Substitutions in a minibinder against a SUF system Fe-S cluster assembly regulator

The binder covers a largely helical surface on this bacterial SUF system Fe-S cluster assembly regulator, taking in the N-terminal segment and a greasy stretch toward the C-terminus, with polar groups along the edges. Structures and outcomes alike are computed, and every effect on binding reflects a prediction of the interface rather than a measurement.

Target sequence: MLRVTKLTDYGITMMTHLAGIQDGTQVTAPTISEEIGLPLPTVRKILKLLTRQGLLVSTRGVAGGYCLAREAEAISLLDMIAALEGPVAVTECATGEDCQCERELNCGLRENWSVVNSLLQRTLRGYNLAQMRGTLPASPLLDFSPQPRG

Starting binder, 65 residues in two helices and their loops: GDDEERRLGYLDYYKYYLKKIKLKIFLNLFEDLKKYAKERGNPDFDKEFIKEVILKIFFNFFFDD

Structure prediction before any mutation:
């Protein structure tokens, strides 16, 4: 079922933030927490989930931290929502399980929901992390300059 | 008590852009649904069904829980 919880919004925000950082630069959980304004326990929970789902890579050591597991262009909005919420569908019927909703009467309605889910997934797949990063304005304080946050 | 630095931080300005992205997705999907209904002539894919779809997506996209 499609769900975009607060946790998912935070995860997408964190991914977009990481996409704006220089390639190969690792960012620690405390730095992300400070820069985004999320509690450190929340940031750590999301980072672990995104790493487990293959969207981030963690590295140990003094220069260690987190970075994207692949190019921002290769990470879609659908990928991020699926990693944070699970399979994306508007109804249970479109998850590939037996159609048990309103099973008694209306197979035509099942077909309609399948179309809706296909259109939704196509739309979400059409937005990748690089495009989302490119649609953000310059920082309120810094218009066209990359600058460290602290 | 909540800190004042959260009012203008990165999270606040990104929430604005995430909302804009969600709205764009919502509008594009609505247009696709209307186009499909018009082109296919499917009687069960009518205004009432599209309204139900839009309400489901709207609540899942824009309401935090």
């Amino acid at each position: 079922m499609l769900r975009v919880t607060k946790l998912t919004d935070y995860g997408i925000t964190m991914m977009t933030h990481l996409a704006g950082i220089q390639d190969g630069t690792q960012v620690t959980a405390p730095t992300i927490s400070e820069e985004i304004g999320l509690p450190l326990p929340t940031v750590r929970k999301i980072l672990k989930l995104l790493t487990r789902q293959g969207l981030l890579v963690s590295t140990r050591g003094v220069a260690g931290g987190y970075c994207l597991a692949r190019e921002a262009e290769a990470i879609s909005l659908l990928d991020m929502i699926a990693a944070l919420e699970g399979p994306v569908a508007v109804t249970e019927c479109a998850t590939g399980e037996d159609c048990q909703c309103e099973r008694e009467l209306n197979c035509g309605l099942r077909e309609n929901w399948s179309v809706v889910n296909s259109l939704l997934q196509r739309t979400l797949r059409g937005y990748n992390l690089a495009q989302m990063r490119g649609t953000l304005p310059a920082s309120p304080l810094l218009d066209f300059s990359p600058q460290p946050r602290g | 008590g909540d800190d004042e630095e959260r009012r203008l931080g990165y999270l606040d300005y990104y929430k604005y852009y995430l909302k804009k992205i969600k709205l764009k997705i919502f509008l594009n999907l609505f247009e696709d649904l209307k186009k499909y209904a018009k082109e296919r002539g499917n009687p069960d894919f009518d205004k009432e069904f599209i309204k139900e779809v839009i309400l489901k997506i709207f609540f899942n996209f824009f309401f935090d829980d």

Residues belong to the binder unless labelled as the target's. Each step is built on and compared with the incumbent, the best design so far.

Step 1 changes Leu11 to Ala and Tyr13 to Thr in helix 1, and is expected to make little difference. Position 11 gives up target Leu38 and only grazes target Ile36, while position 13 leaves target Pro140. Both original contacts seem dispensable, but the starting design remains the incumbent.

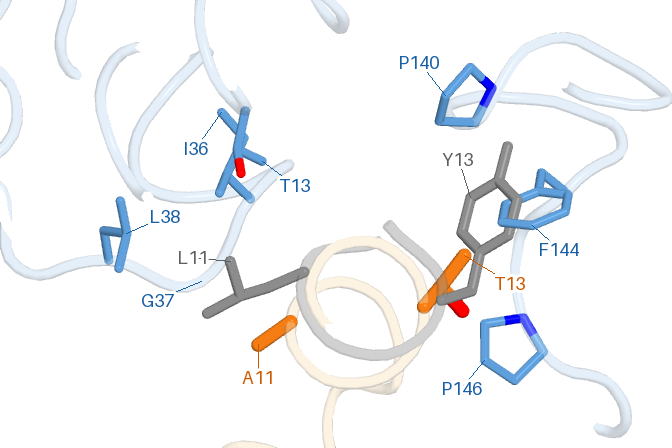
Leu11 to Ala and Tyr13 to Thr near target Ile36, Leu38 and Pro140, with old side chains gray, new ones orange and target residues blue. Dashes in these pictures mark polar contacts in a single prediction; a bond that most other predictions lack is treated as absent in the text.

Step 2, Tyr17 to Asp in helix 1 with Phe45 to Leu in the connecting loop, is expected to hurt and is dropped. Asp17 keeps target Leu136 but loses Pro137. Phe45 lay against target Asn112, Val115 and Val116, whereas Leu finds no lasting partner. The binder shifts, and Lys24 and Asp44 also lose contacts. Either substitution could be responsible.

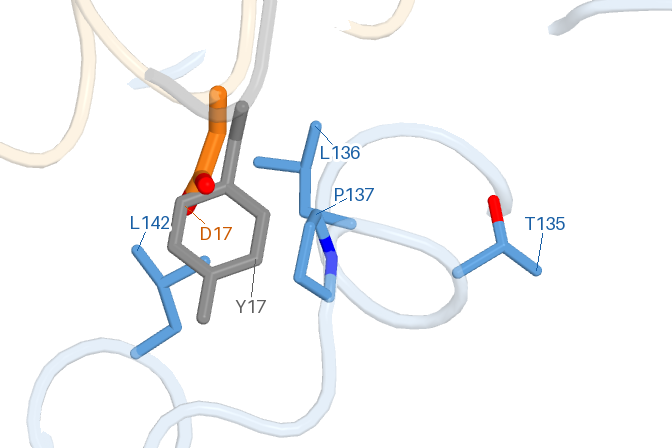
Tyr17 to Asp beside target Leu136 and Pro137.

Step 3 takes Phe63 to Pro in the C-terminal tail, with no real change expected. Phe had no stable contact, and Pro only brushes target Val4. Contacts gained along helix 1, including a hydrogen bond from Tyr14 to target His17, do not displace the incumbent.

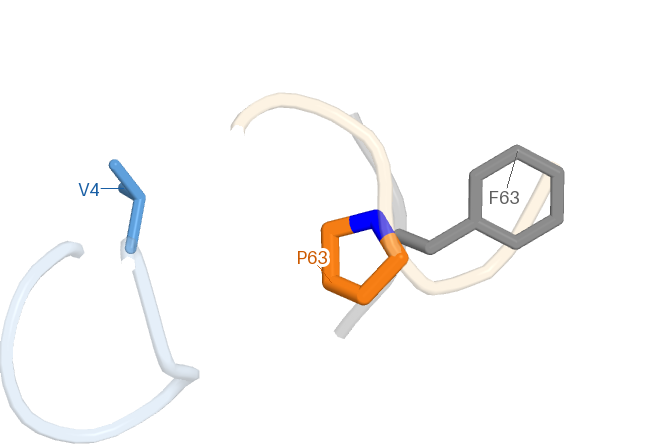
Phe63 to Pro near target Val4.

In step 4, Tyr17 to Arg plus Ile57 to Val in helix 2 is expected to help, giving a new incumbent. Arg17 trades packing on target Leu136 and Pro137 for a hydrogen bond to the backbone of target Met132, while Val57 touches target Val90 as Ile did. A long donor side chain plausibly suits this backbone, though neither substitution is tested alone.

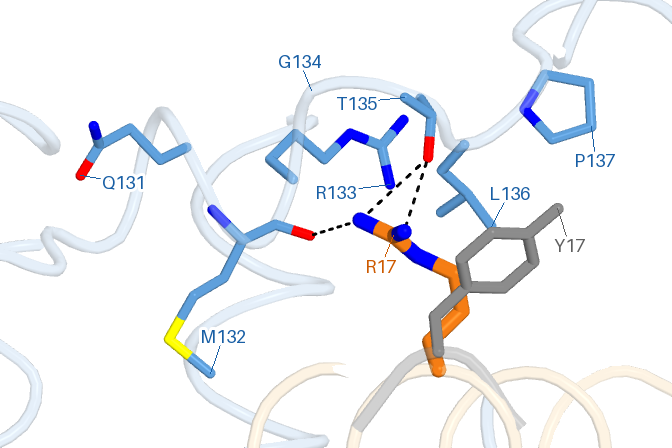
Tyr17 to Arg among target Met132, Thr135, Leu136 and Pro137.

Step 5 combines Tyr14 to Met and Leu27 to Phe in helix 1 with Asp44 to Ser in the loop. The set is expected to help and is carried forward. Met14 keeps the packing against target Thr13, Thr16 and His17 but forfeits a hydrogen bond to target Arg133. Position 27 stays off the interface. Where Asp44 hardly reached target Asn112, Ser bonds to it through both backbone and side chain, a possible source of the gain.

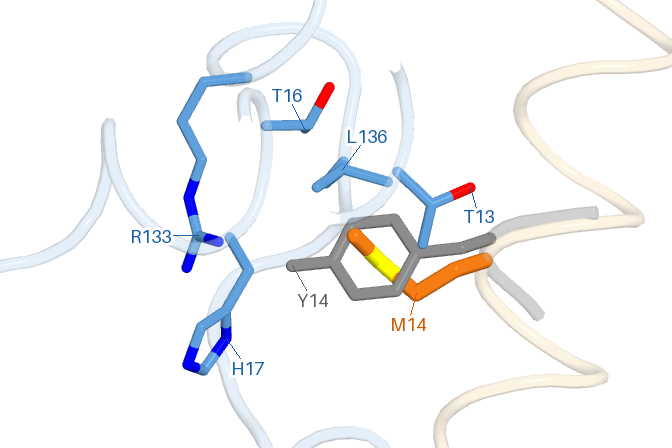
Tyr14 to Met beside target Thr13, Thr16, His17 and Arg133.

Step 6, Asp3 to Pro and Asn28 to Asp in helix 1, is expected to be neutral, so the incumbent stays. Position 3 engages nothing either way. Asn28 skimmed target Thr123, and Asp accepts a hydrogen bond from target Tyr127, perhaps worth little if water can satisfy the same groups.

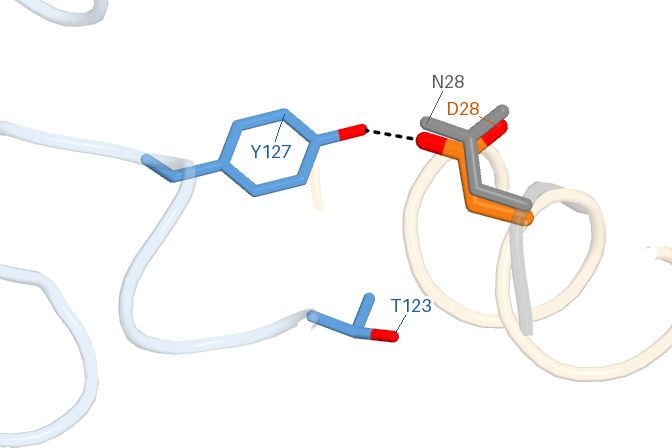
Asn28 to Asp near target Thr123 and Tyr127.

Step 7 changes Tyr10 to Trp in helix 1 and Val53 to Trp in helix 2, and is expected to hurt badly. Trp10 still rests on target His17 and Ile36 but lacks the tyrosine's hydrogen bond to that histidine. Trp53 meets target Trp113 and Val116, as Val did, while Asn60 loses its hold on target Leu2. The extra bulk may prop the surfaces apart. Both are discarded.

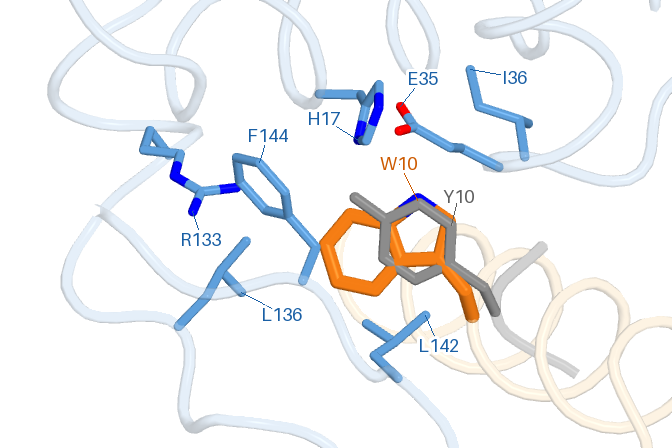
Tyr10 to Trp beside target His17 and Ile36.

Step 8, Asn60 to Gly at the end of helix 2, is expected to help and becomes the incumbent. The packing and hydrogen bond to target Leu2 go, but the backbone-to-backbone bond with target Val4 survives. Leu61's predecessor, Phe61, now reaches target Leu124, and Asp65 reaches target Lys6. Glycine's small size and flexibility probably let this end settle more comfortably.

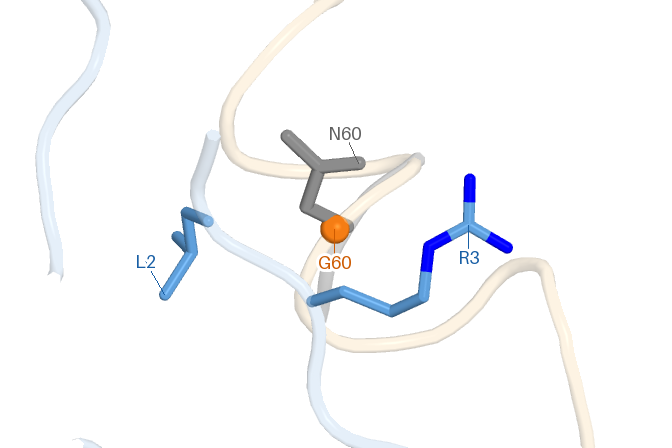
Asn60 to Gly beside target Leu2 and Arg3.

Little change is expected from step 9, Glu5 to Ala and Asp32 to Glu in helix 1. Position 5 makes no contact. Glu32 keeps the packing on target Leu119 and adds a salt bridge to target Arg122, but Asp formed that bridge in the starting design, so either acid seems adequate. Neither substitution is kept.

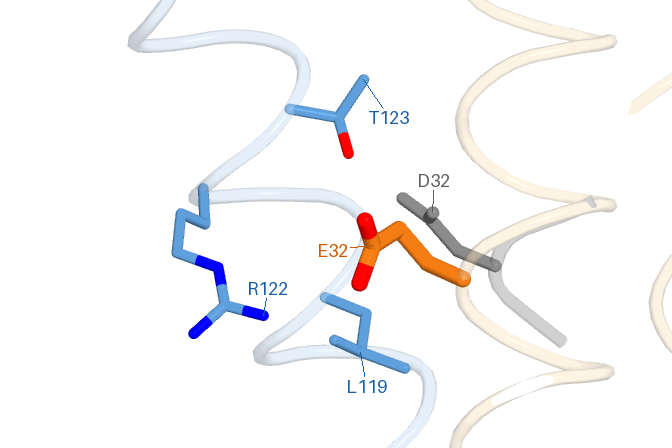
Asp32 to Glu near target Leu119 and Arg122.

Step 10 pairs Arg6 to Ser in helix 1 with Asp65 to Glu in the tail, and is expected to leave binding much as it is. Arg6 only grazed the target's tail, and Ser stays clear. Glu65 leaves target Thr5 and Lys6 and approaches the like-charged target Asp9. Asp64 takes over the hydrogen bond to the target Lys6 backbone, perhaps compensating. The incumbent stands.

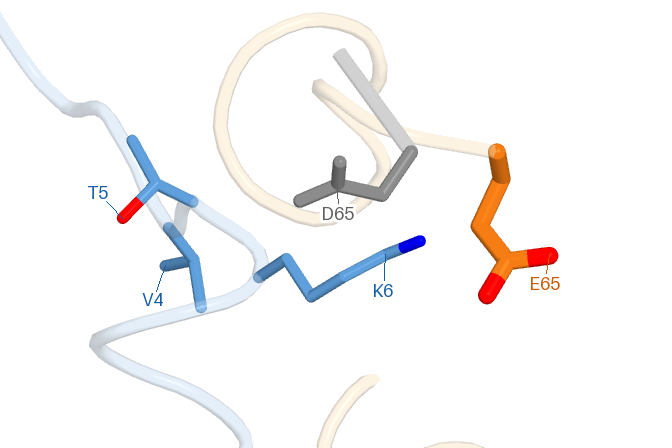
Asp65 to Glu near target Thr5 and Lys6.

Step 11 makes Arg6 to Leu, Tyr10 to Ala and Leu18 to Tyr, all in helix 1. Together they are expected to hurt and are set aside. Leu6 is out of contact. Tyr18 retains target Asp9 and Ile12, adding a hydrogen bond to the former and packing on target Met132. Ala10, however, abandons target His17 and Ile36, and losing the ring and its hydroxyl may outweigh those additions.

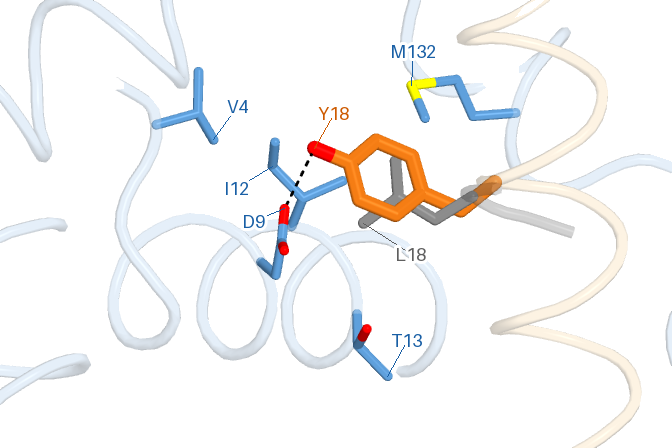
Leu18 to Tyr among target Asp9, Ile12 and Met132.

Step 12, Ser44 to Pro in the loop and Glu52 to Arg in helix 2, is expected to hurt, leaving the incumbent in place. Pro44 bonds to target Asn112 through its backbone but has no hydroxyl to offer. Glu52 lay against target Trp113, which Arg scarcely reaches. Asn42 also loses target Asn112 and Phe45 loses target Val116, suggesting a loosened loop.

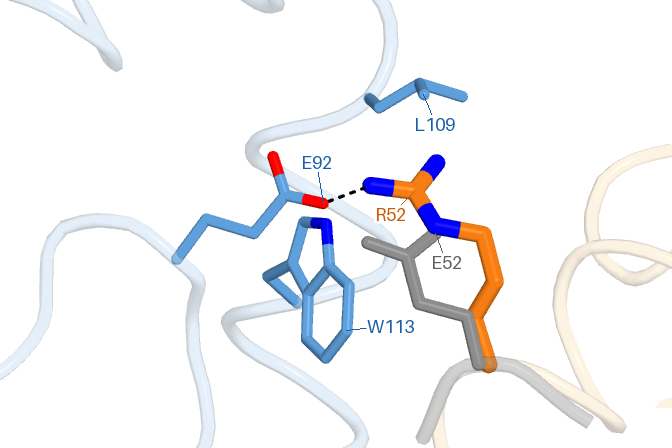
Glu52 to Arg near target Leu109 and Trp113.

Step 13 changes Glu52 to Met and Phe61 to Leu in helix 2. It is expected to help, and takes over as incumbent. Met52 packs against target Trp113 as Glu did, and an uncharged, flexible chain may suit the indole better. Leu61 keeps target Leu2 but releases Val4 and Leu124. Elsewhere, Tyr13 and Met14 pick up target Leu136, and Phe63 picks up target Arg3. The credit cannot be divided.

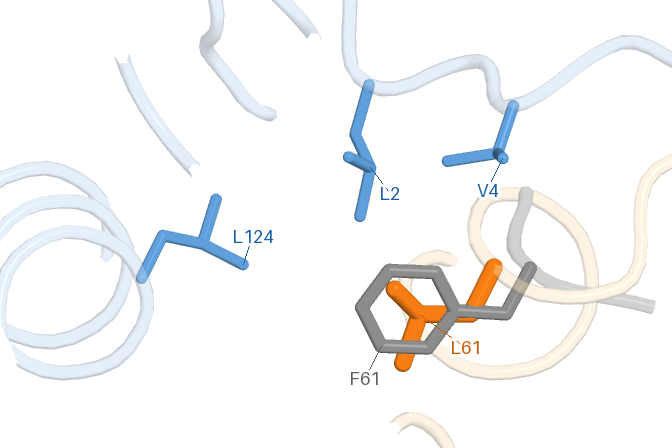
Phe61 to Leu near target Leu2, Val4 and Leu124.

Step 14, Tyr10 to Val and Leu29 to His in helix 1 with Ser44 to Gly in the loop, is expected to hurt severely and is rejected. The variant cannot be placed reliably, so its contacts are unknown. It alters the partners of target His17 and Asn112 and puts a polar ring where Leu29 met target Leu119 and Leu120. Any of these could matter.

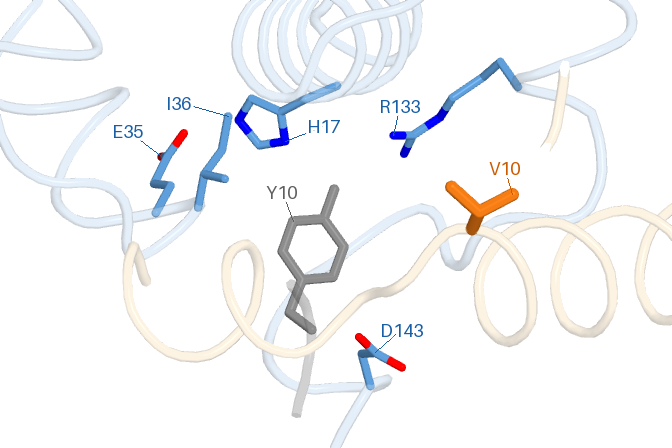
Tyr10 to Val, with the variant overlaid on the earlier design's pose, near target His17 and Ile36.

Step 15 is the loop substitution Phe45 to Met alone, which is expected to hurt and is not adopted. Met keeps target Asn112 and Val115 but misses Val116, and an added backbone bond from Ser44 to target Asn112 does not make up for it. A broad, rigid ring apparently covers this patch better.

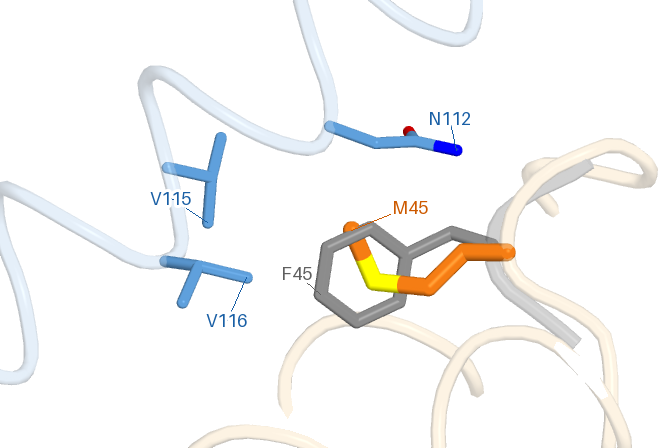
Phe45 to Met beside target Asn112, Val115 and Val116.

In step 16, Lys15 to Leu in helix 1 with Phe45 to Ala is expected to hurt, so the incumbent holds. Leu15 packs on target Asp9 and Tyr10, where Lys only brushed the latter, but Ala45 leaves its patch altogether. Tyr36 gains a hydrogen bond to target Asn112 while Asn42 and Ser44 lose theirs, and Asp32 parts from target Arg122. This fits Phe45 anchoring the loop.

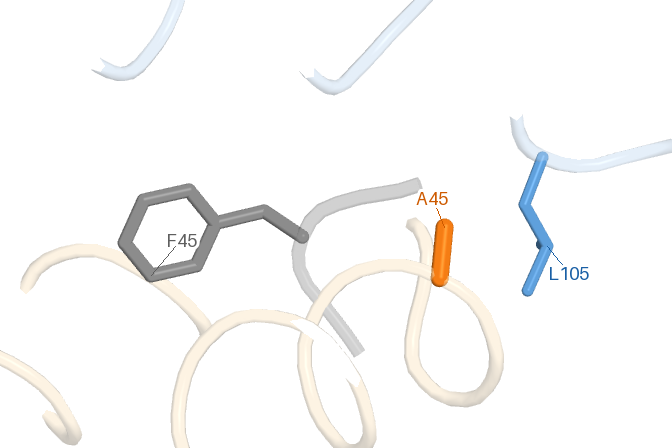
Phe45 to Ala, with the old binder overlaid on the new pose, near target Leu105.

Step 17 couples Phe45 to Met with Asp65 to Gln in the tail. This is expected to hurt and is not kept. Met45 now holds only target Asn112, and Gln65 lets go of target Thr5 and Lys6. Since Met45 is unfavorable by itself, the tail substitution need not be to blame.

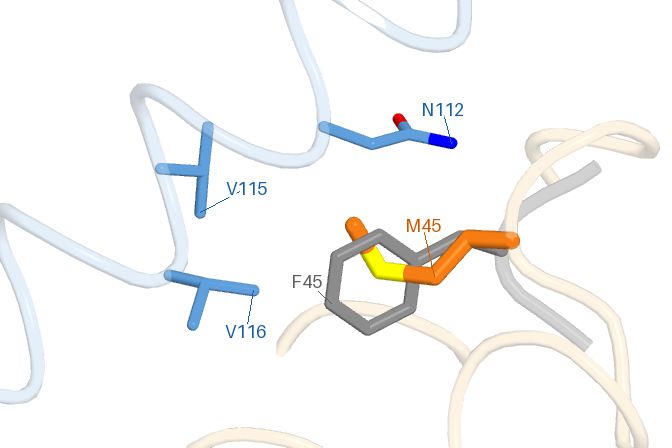
Phe45 to Met near target Asn112, Val115 and Val116.

Step 18, Arg6 to Phe and Arg7 to Pro early in helix 1, is expected to have little effect, and the incumbent remains. Neither new residue engages the target. Arg6 hardly did, but Arg7 had packing, a hydrogen bond and a salt bridge with target Glu34. Asp32's bridge to target Arg122 also disappears. The contacts do not explain why this costs so little.

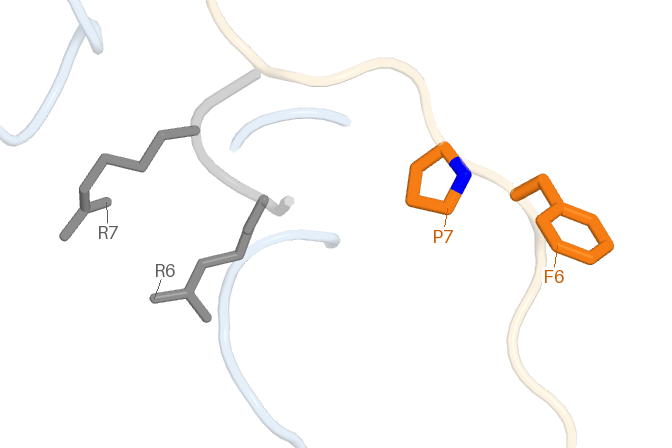
Arg6 to Phe and Arg7 to Pro, with the old binder overlaid on the new pose and no target residue near enough to show.

The best design comes from step 13 and is predicted to bind far better than the start, with a confidently modelled interface. It carries Tyr14 to Met, Tyr17 to Arg, Leu27 to Phe, Asp44 to Ser, Glu52 to Met, Ile57 to Val, Asn60 to Gly and Phe61 to Leu.

Final sequence: GDDEERRLGYLDYMKYRLKKIKLKIFFNLFEDLKKYAKERGNPSFDKEFIKMVILKVFFGLFFDD

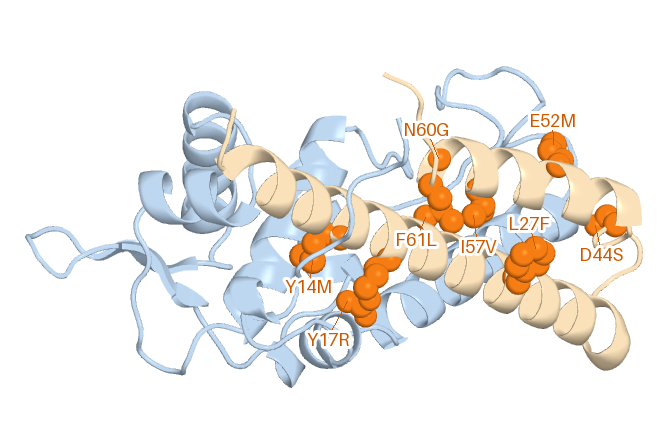
The whole final complex, with the target pale blue, the binder pale orange and side chains that differ from the start as orange spheres.

For this target, the predictions favor nonpolar cover over the helical face: Phe45 on target Val115 and Val116, Phe49, Met52 and Val53 around target Trp113, and Ile25 and Leu29 along target Leu119 to Tyr127. Phe45 has the most direct support, while Phe49 and Ile25 are never varied. At the end of helix 2, the predictions prefer Gly60, with its backbone bonded to target Val4.

They also favor designs with hydrogen-bonding side chains at the edges: Tyr10 at target His17, Arg17 at the target Met132 backbone and Ser44 at target Asn112, although each is tested only alongside other substitutions. They argue against smaller residues at 45 and, less certainly, against replacing Tyr10, adding bulk at 53 or putting a polar ring at 29. Extra polar contacts at 28 and 32 show no predicted benefit, and the start of helix 1 tolerates varied side chains.